Substitutions in a nanobody designed against Cardinium adenylate kinase

Our target was adenylate kinase from Cardinium: MLNIILVGPPGSGKGTQAERMIQKYGFISIALGALLRQQIAENGANKSRIEAYINNGQLVPDDISFQIIRELIETKPSDESLLLDGFPRTIVQATFLDNCLVSYHAKIDGVILLDVPNVHLLKRLRERATIEARPDDQDDDKIKARMHIYQQKTLPMLNYYQHQNKLYRVDGTQAIDEVTKAIETIIDRLKL

We began with this nanobody, numbered sequentially along its chain: QVQLQESGGGLVQAGGSLRLSCAAAGRLSSFARVGWFRQAPGKEREFVGTMIWNGGSTYYADSVKGRFIISRDNAKNTVYLQMNSLKPEDTAVYYCAATRRYDSREEAYSYWGQGTQVTVSS

Modelled complex:
């Protein structure tokens, strides 16, 4: 059983790599962004709040995200590996996650960062928006807002895990298959 | 390496009921969601409903809400689709599918059954 956080700025190729990790290793995937979009589609009680934050490239309030994450962790079979994507994105969220997992005699085993310079991120975001037609990827102001949140909130969260010797950096500028091989090396080492 | 197989399809008169079963060779409890999709002749496959396996939470397409019920039996490693008040427009091949992602979109589902035909006569 391995509990992995996959981290990357917008445009880093994180979604592609998450899918490959799920396929190869059988992770149960908690992708907060997808869960929030699903709550919008299902007309959940928090739809309007969630739409306002997501459409402006901003993090939803912690009361929404904590409720979702706690419920999914509480219902997950204890013998299944987790892949967290899009959460945690702040130190407060990381602390919550660690405390939640302790109740199940579990921990985060590794945090994998897809490390991509800003210039490559803008190119990738525009290419992805053309192919996937995502509203927040097609607006330069929304793209900049998402990058700002990453720089201001998520980078300090990575230091939190680095001080625990759990952070693994992967050069995200490589070809898709080379990034995959680097991630697999990390996961296979953690399983030993 | 989960294999899914649907059963329980057949011919039924409008207003009738059918119960579909989806059995698995691997543990369904290892997935986040198990869902049902359908495809009528000449149409794209469409979402019918989905269930979070361990929580039991369900979500349905508007066209079937209130008429279709997804349930599960952990001991039999089986998910069910109870279809009530059937209409001719419910005629389709019905598929069960499973995913390790909590995303309910069709693209998230990686494991699919072969389908079972449901025909609703007027």
């Amino acid at each position: 059983m391995l509990n992995i956080i996959l981290v990357g700025p917008p445009g880093s190729g994180k979604g592609t790599q998450a899918e490959r990790m799920i396929q190869k290793y059988g992770f149960i995937s908690i992708a907060l962004g997808a869960l929030l979009r699903q709550q919008i589609a299902e007309n959940g009680a928090n739809k309007s709040r969630i739409e306002a934050y997501i459409n402006n490239g901003q993090l939803v309030p912690d009361d929404i995200s904590f409720q979702i994450i706690r419920e999914l962790i509480e219902t997950k079979p204890s013998d299944e590996s987790l892949l967290l994507d899009g959460f945690p994105r702040t130190i407060v969220q990381a602390t919550f996650l660690d405390n939640c997992l302790v109740s199940y005699h579990a921990k985060i085993d590794g945090v994998i960062l897809l490390d991509v310079p800003n210039v490559h991120l803008l190119k990738r975001l525009r290419e992805r928006a053309t192919i996937e037609a995502r509203p927040d990827d097609q607006d330069d102001d929304k793209i900049k807002a998402r990058m700002h949140i990453y720089q201001q909130k998520t980078l300090p969260m990575l230091n939190y895990y680095q001080h625990q010797n759990k952070l693994y950096r992967v050069d995200g500028t490589q070809a898709i298959d080379e990034v995959t091989k680097a991630i697999e090396t990390i996961i296979d080492r953690l399983k030993l | 390496q989960v294999q899914l197989q649907e059963s329980g399809g057949g011919l039924v008169q409008a207003g009738g009921s059918l119960r579909l079963s989806c059995a698995a060779a691997g543990r369904l409890s290892s997935f986040a969601r198990v869902g049902w999709f359908r495809q009528a002749p000449g149409k794209e496959r469409e979402f019918v409903g989905t269930m979070i396996w361990n929580g039991g939470s369900t979500y349905y397409a508007d066209s079937v809400k209130g008429r279709f019920i997804i349930s599960r039996d952990n001991a039999k490693n089986t998910v069910y689709l109870q279809m009530n008040s059937l209409k001719p427009e419910d005629t389709a091949v019905y598929y069960c599918a499973a995913t390790r992602r909590y995303d309910s979109r069709e693209e998230a589902y990686s494991y699919w059954g072969q389908g079972t035909q449901v025909t609703v006569s007027s």

The structures were all predicted, and every verdict on binding was computed from them, not measured.

In the first trial, the S30Y/R100T/S104N mutant was predicted to bind far less avidly than the template, our starting nanobody. It could not be placed reliably on the target. In CDR3, Arg100 had lain against the target's Ile22 and Gly26 to Ile28 and formed a salt bridge with its Glu80. Threonine lacks that reach and charge, but any of these substitutions could have contributed.

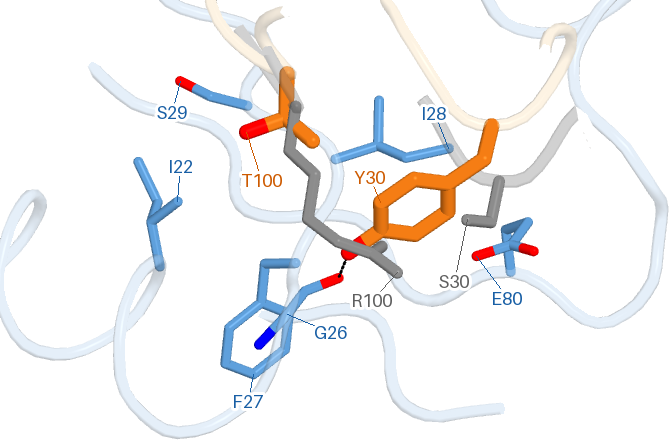
R100T and S30Y near target Ile22, Ile28 and Glu80, with old side chains gray, new ones orange and target residues blue. Throughout, dashed lines are the polar contacts of just the one model drawn; only those that persist from model to model count as bonds in the text.

With Y59D introduced, binding was predicted to improve. In CDR2, a tyrosine resting against the target's Glu42 became a like charge beside it, which hardly explained the gain. Elsewhere, though, binder Ser30 settled against target Glu80, and binder Tyr102 hydrogen-bonded to the backbone of target Lys76. This design became the template.

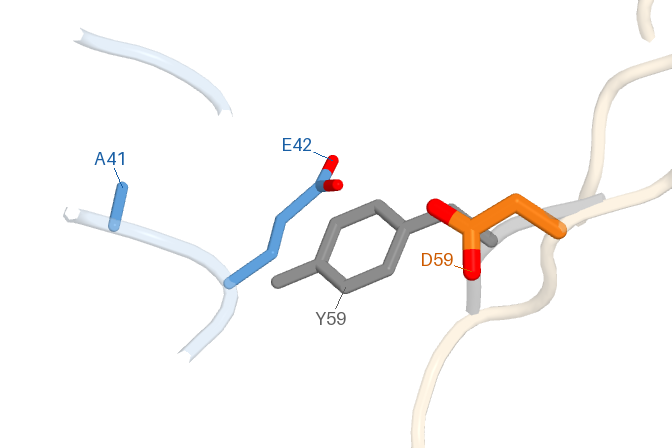
Y59D beside target Ala41 and Glu42.

For the modelled complex, I52Y was a strongly affinity-reducing change. Ile52, in CDR2, had only grazed the target's Thr75, yet with tyrosine there no dependable binding mode emerged. Perhaps the ring was too bulky for this setting.

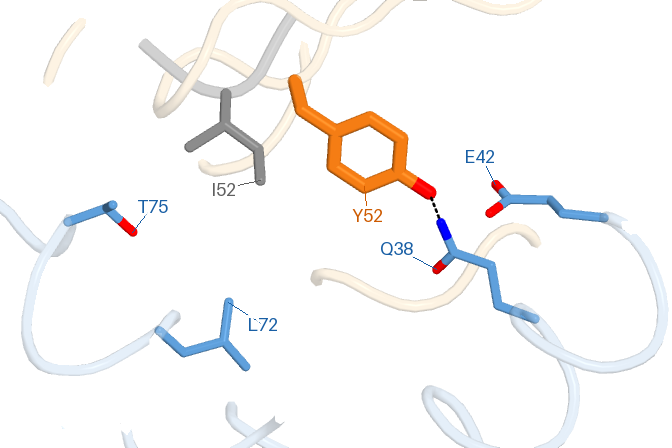
I52Y with target Gln38, Leu72 and Thr75.

Relative to the template, S30R/R33Y/I52Y/R100G made the predicted interaction much weaker. Again the nanobody's placement was uncertain. Glycine removed the Arg100 side chain that had reached target Glu80, but I52Y had already done comparable damage alone, so we learned little about the other substitutions.

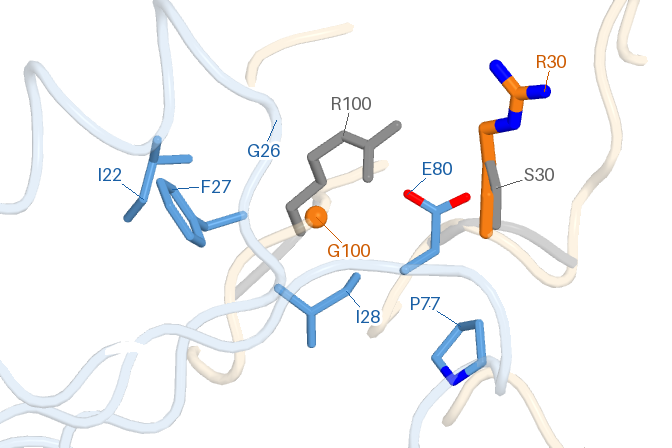
R100G and S30R near target Ile28 and Glu80, with the variant laid onto the earlier design's pose.

In terms of predicted binding, R33Y/I52N/D59Y/E106P was an improvement over the template. In CDR1, Arg33 had merely brushed the target's Gln38, whereas Tyr33 lay against it and made a hydrogen bond. Asn52 gained a hydrogen bond to target Thr75, Tyr59 returned to target Glu42, and position 106 still made no lasting contact. The new polar partnerships plausibly helped, though none was tested alone. We carried all four substitutions forward.

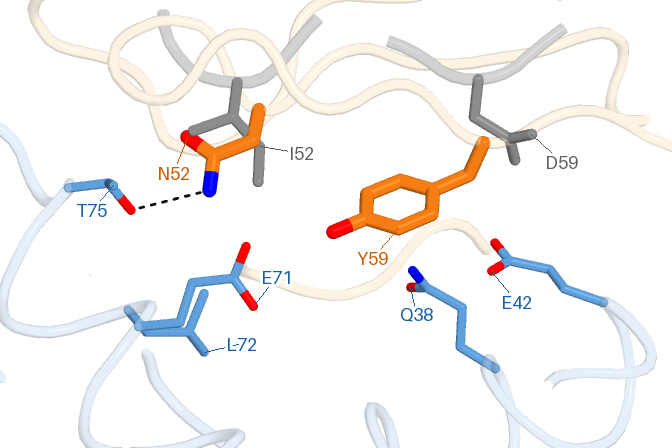
D59Y and I52N with target Gln38, Glu42 and Thr75.

The N52S mutant was expected to bind much less avidly than this new template. The shorter serine lost the hydrogen bond to the target's Thr75, suggesting that asparagine's reach mattered in this pose. Binder Arg27 gained salt bridges to target Asp79 and Glu80, but these evidently did not compensate.

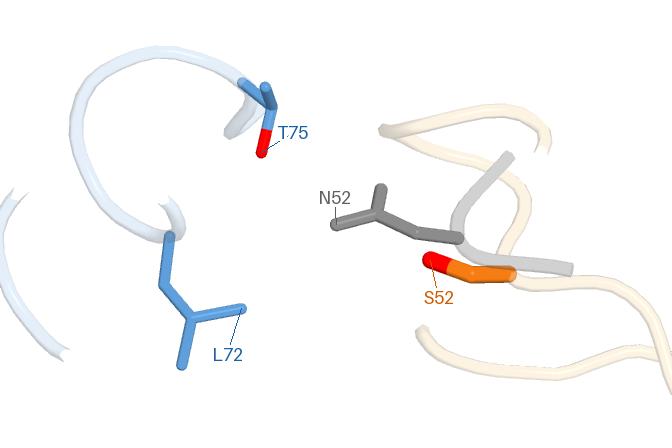
N52S beside target Leu72 and Thr75.

When S30Y/S57N/Y102K was introduced, predicted binding weakened sharply. The nanobody adopted a different pose. Its Tyr102 had occupied a hydrophobic patch formed by the target's Ile28, Ile30, Leu35 and Leu72, whereas Lys102 only skimmed target Glu80. Binder Asn57 traded serine's hydrogen bond with target Glu71 for the backbone of Gly26 and Phe27. Notice that the binder's new Tyr30 took over the vacated patch, hinting that this surface favored an aromatic ring.

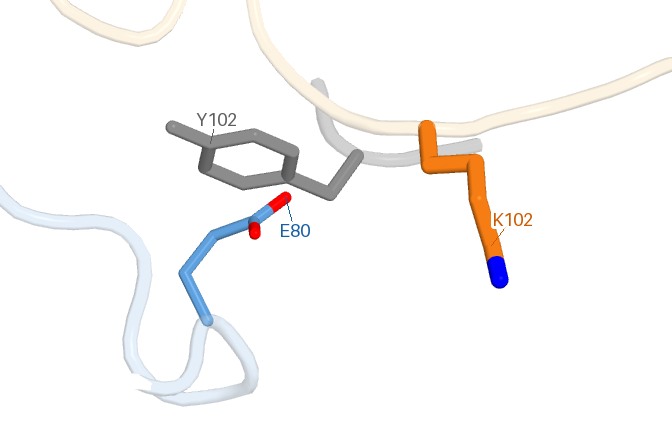
Y102K near target Glu80, with the old binder laid onto the new pose.

In the predicted complex, Y102F/S104K/R105K was an affinity-enhancing change. Phe102 kept the hydrophobic patch and the backbone hydrogen bond to the target's Ser29, so the hydroxyl seemed dispensable. Lys104 gave up serine's hydrogen bonds to target Gln38 but stayed against it and reached Glu42 for a salt bridge. Lys105 came near a like charge, target Arg37, where arginine had made no regular contact.

The pose also shifted. The binder's Arg27 and Ser29 engaged target Glu80, while its Tyr33, Asn52 and Asn54 lost hydrogen bonds. No single substitution could claim the gain, and together they gave us the next template.

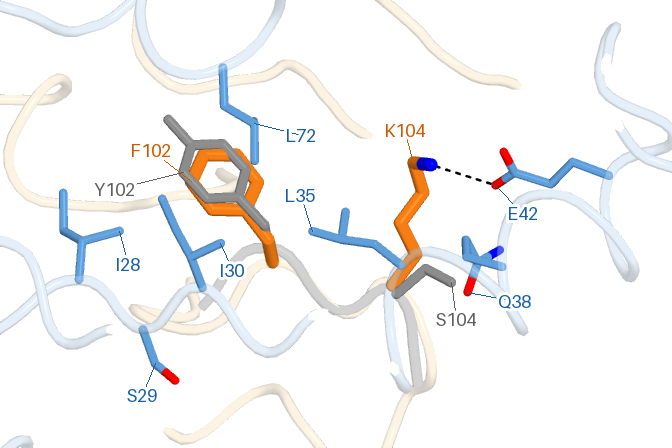
Y102F and S104K with target Ile28, Ile30, Leu35, Gln38, Glu42 and Leu72.

Compared with that template, S29N/S30A/R100A/D103T made the computed interaction far weaker. No trustworthy pose remained. The substitutions touched several anchors at once: binder Ser29 had hydrogen-bonded to target Glu80, Arg100 had held target Ile22 and Gly26, and Asp103 had rested on target Ala34.

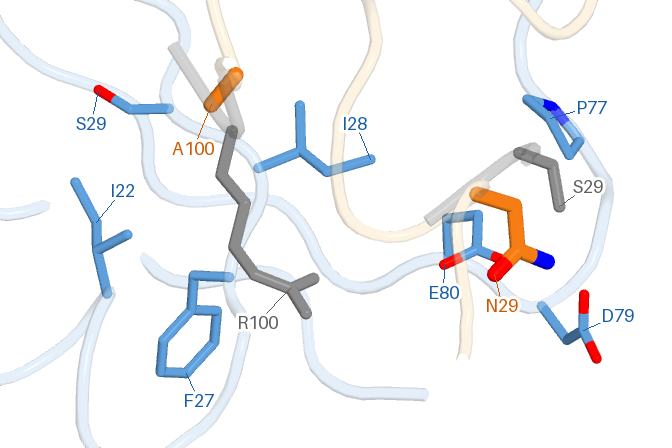
R100A and S29N near target Ile22, Pro77 and Glu80, with the variant laid onto the earlier design's pose.

As for predicted binding, R27F was a step backward from the template. Arg27, in CDR1, had formed salt bridges with Asp79 and Glu80 in a target loop. Phenylalanine found no stable partner, and binder Ser29 also lost its hydrogen bond to Glu80. This acidic loop appeared to prefer a positive charge.

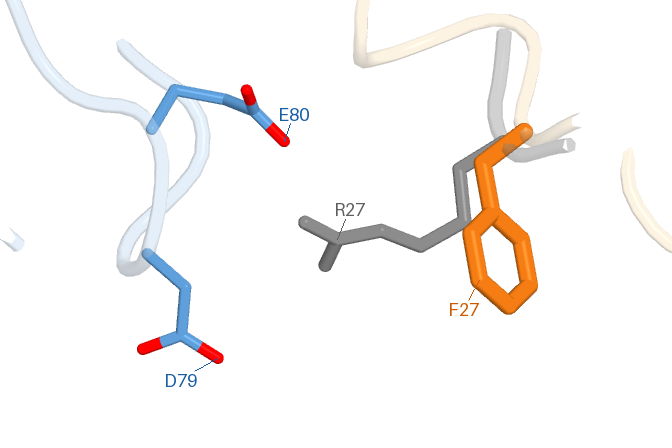
R27F beside target Asp79 and Glu80.

The S30R/K104P/K105G/S110H mutant was predicted to bind far less avidly than the template. Pro104 still touched the target's Gln38 but could not keep the salt bridge to Glu42, and binder Trp53 lost its hydrogen bond to the backbone of target Thr75. Those losses may have outweighed His110's new hydrogen bond to target Glu19 and the removal of the like charge at binder position 105. Position 30 remained peripheral.

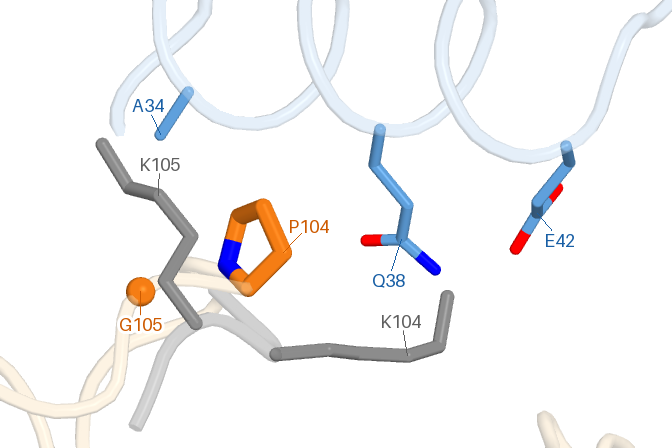
K104P and K105G with target Ala34, Gln38 and Glu42.

Once R27H/F31R/R100F was introduced, binding was expected to weaken greatly. The model offered no credible arrangement. Replacing the binder's Arg27 and Arg100 removed side chains that had bonded to the target's acidic loop and Gly26 backbone, while a charge replaced Phe31 at the fringe of target Ile28. We could not separate these effects.

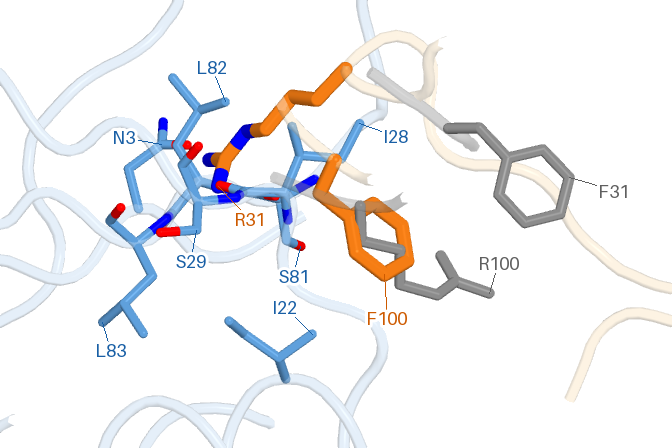
R100F and F31R near target Ile22, Ile28 and Leu82, with the variant laid onto the earlier design's pose.

Within the modelled complex, N52T/R101T/F102Y/K104R was a strongly affinity-reducing change. Arg104 preserved the salt bridge to target Glu42, Tyr102 kept the hydrophobic patch apart from Leu35, and Thr52 lightly touched target Thr75. Thr101, however, lost arginine's salt bridge to Glu19 on a target helix, and CDR1 loosened its hold on target Pro77 and Glu80. The missing charge was a plausible culprit, though not isolated here.

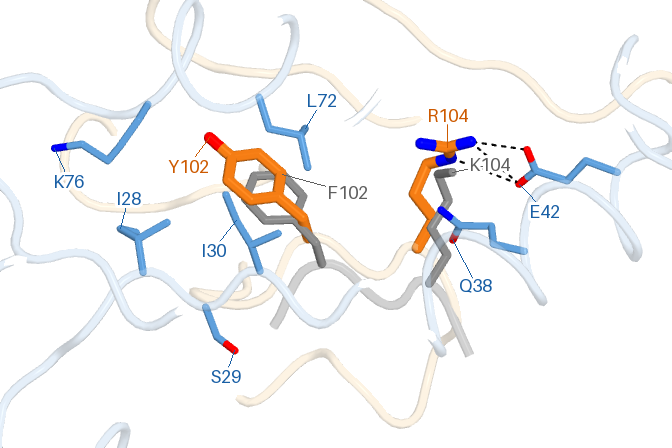
F102Y and K104R with target Ile28, Ile30, Gln38, Glu42 and Leu72.

Against the template, A32W/N54K/R101Y made the predicted interaction much weaker. The nanobody found no convincing position. Tryptophan added bulk where Ala32 had just met target Ile28, lysine replaced an asparagine lying against target Thr75, and tyrosine removed the charge facing target Glu19. Any of these might have been responsible.

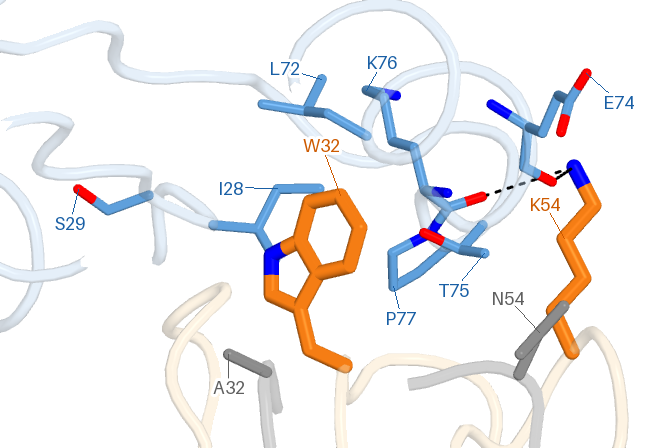
A32W and N54K with target Ile28, Thr75 and Pro77.

In terms of computed binding, R101K was neither a gain nor a loss. Lysine kept the salt bridge to the target's Glu19 and the contact with its Ser29, and also leaned on its Ile22. Either long, positive side chain seemed to serve, and the template kept arginine.

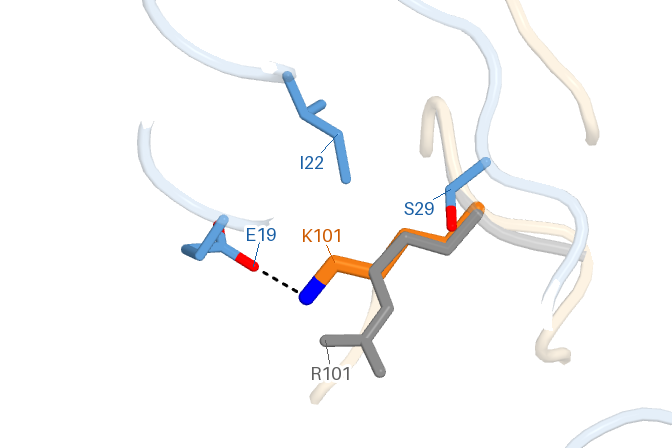
R101K with target Glu19, Ile22 and Ser29.

The R101T mutant was expected to bind far less avidly than the template. Threonine still touched the target's Ser29 but lost the salt bridge to Glu19. The binder's Arg27 and Ser29 also let go of target Glu80, despite new CDR2 contacts with target Thr75 and Pro77. Set beside the lysine result, this suggested that charge and reach at position 101 steadied the wider interface.

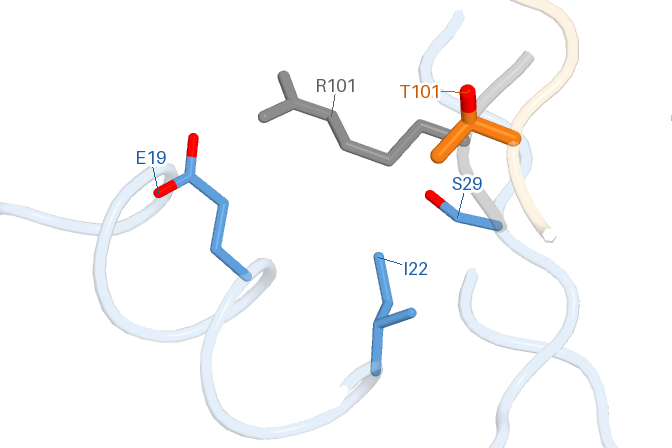
R101T with target Glu19, Ile22 and Ser29.

With S110T in the binder, binding was predicted to weaken. Neither serine nor threonine at this CDR3 position made a persistent target contact. Binder Phe102 did lose touch with target Leu35, so the effect may have been indirect, but the contacts left the cause unclear.

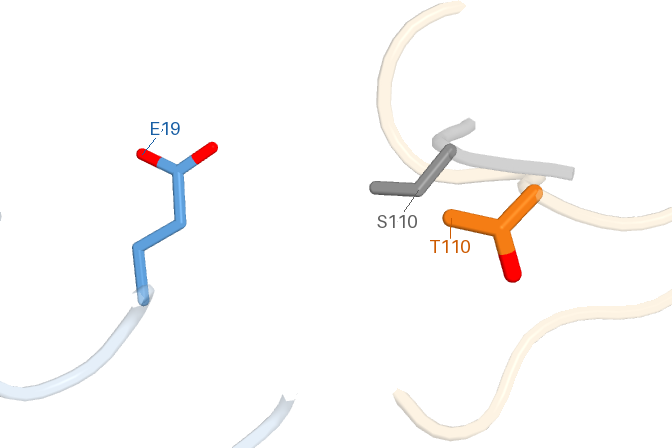
S110T near target Glu19.

For the predicted complex, F31Y/R101S/F102Y was a strongly affinity-reducing change. Tyr31 stayed at the margin, near target Ile28 and Pro77, and Tyr102 exchanged target Leu35 for Lys76. Ser101 lost the salt bridge to target Glu19, and the binder's Arg27 and Ser29 again released target Glu80. The resemblance to R101T pointed toward position 101, without clearing the other substitutions.

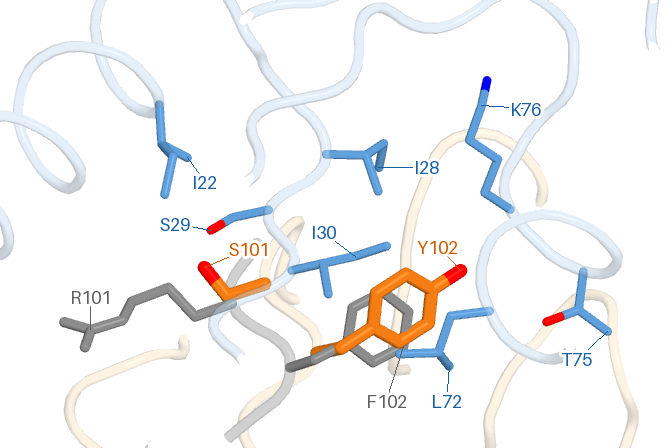
F102Y and R101S with target Ile22, Ile28, Ile30, Leu72 and Lys76.

The best design overall was therefore the template from the eighth trial, carrying R33Y/I52N/Y102F/S104K/R105K/E106P, with position 59 back at tyrosine. Its interface was modelled with confidence, and it was predicted to bind far better than our starting nanobody.

Here is its sequence: QVQLQESGGGLVQAGGSLRLSCAAAGRLSSFAYVGWFRQAPGKEREFVGTMNWNGGSTYYADSVKGRFIISRDNAKNTVYLQMNSLKPEDTAVYYCAATRRFDKKPEAYSYWGQGTQVTVSS

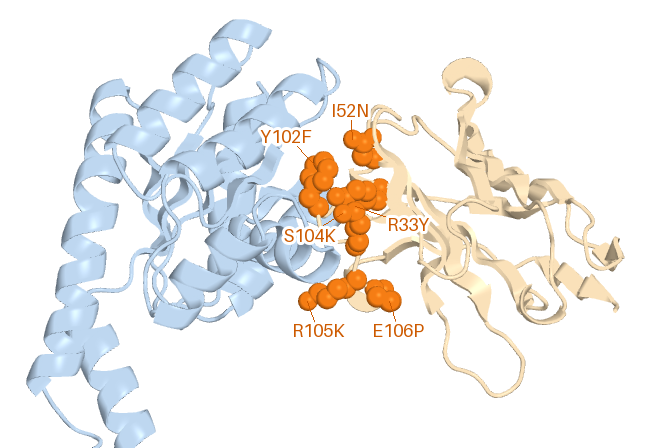
The whole final complex, with the target pale blue, the binder pale orange and side chains differing from the start as orange spheres.

So what did this target want from a binder? The predictions favored a hydrophobic center flanked by positive charges. At the center, an aromatic ring at binder position 102 covered target Ile28, Ile30, Leu35 and Leu72, while the CDR3 backbone paired with target Ser29. Binder Trp53, never varied, lay against the target's Ile28, Leu72, Thr75 to Pro77 and Leu82.

Around that center, the predictions favored arginine or lysine at 101 for target Glu19, and arginine at 27 for target Asp79 and Glu80, with binder Ser29 alongside. Lys104, facing target Glu42, and Arg100, at target Ile22 and Gly26, also looked worth keeping, although both positions were only changed in combination.

The predictions argued against removing the charges at binder positions 27 and 101, against tyrosine or serine at 52, and against threonine at 110. Every variant that replaced Arg100 lost a reliable pose, and the one with lysine at 102 bound differently and far less well in the model.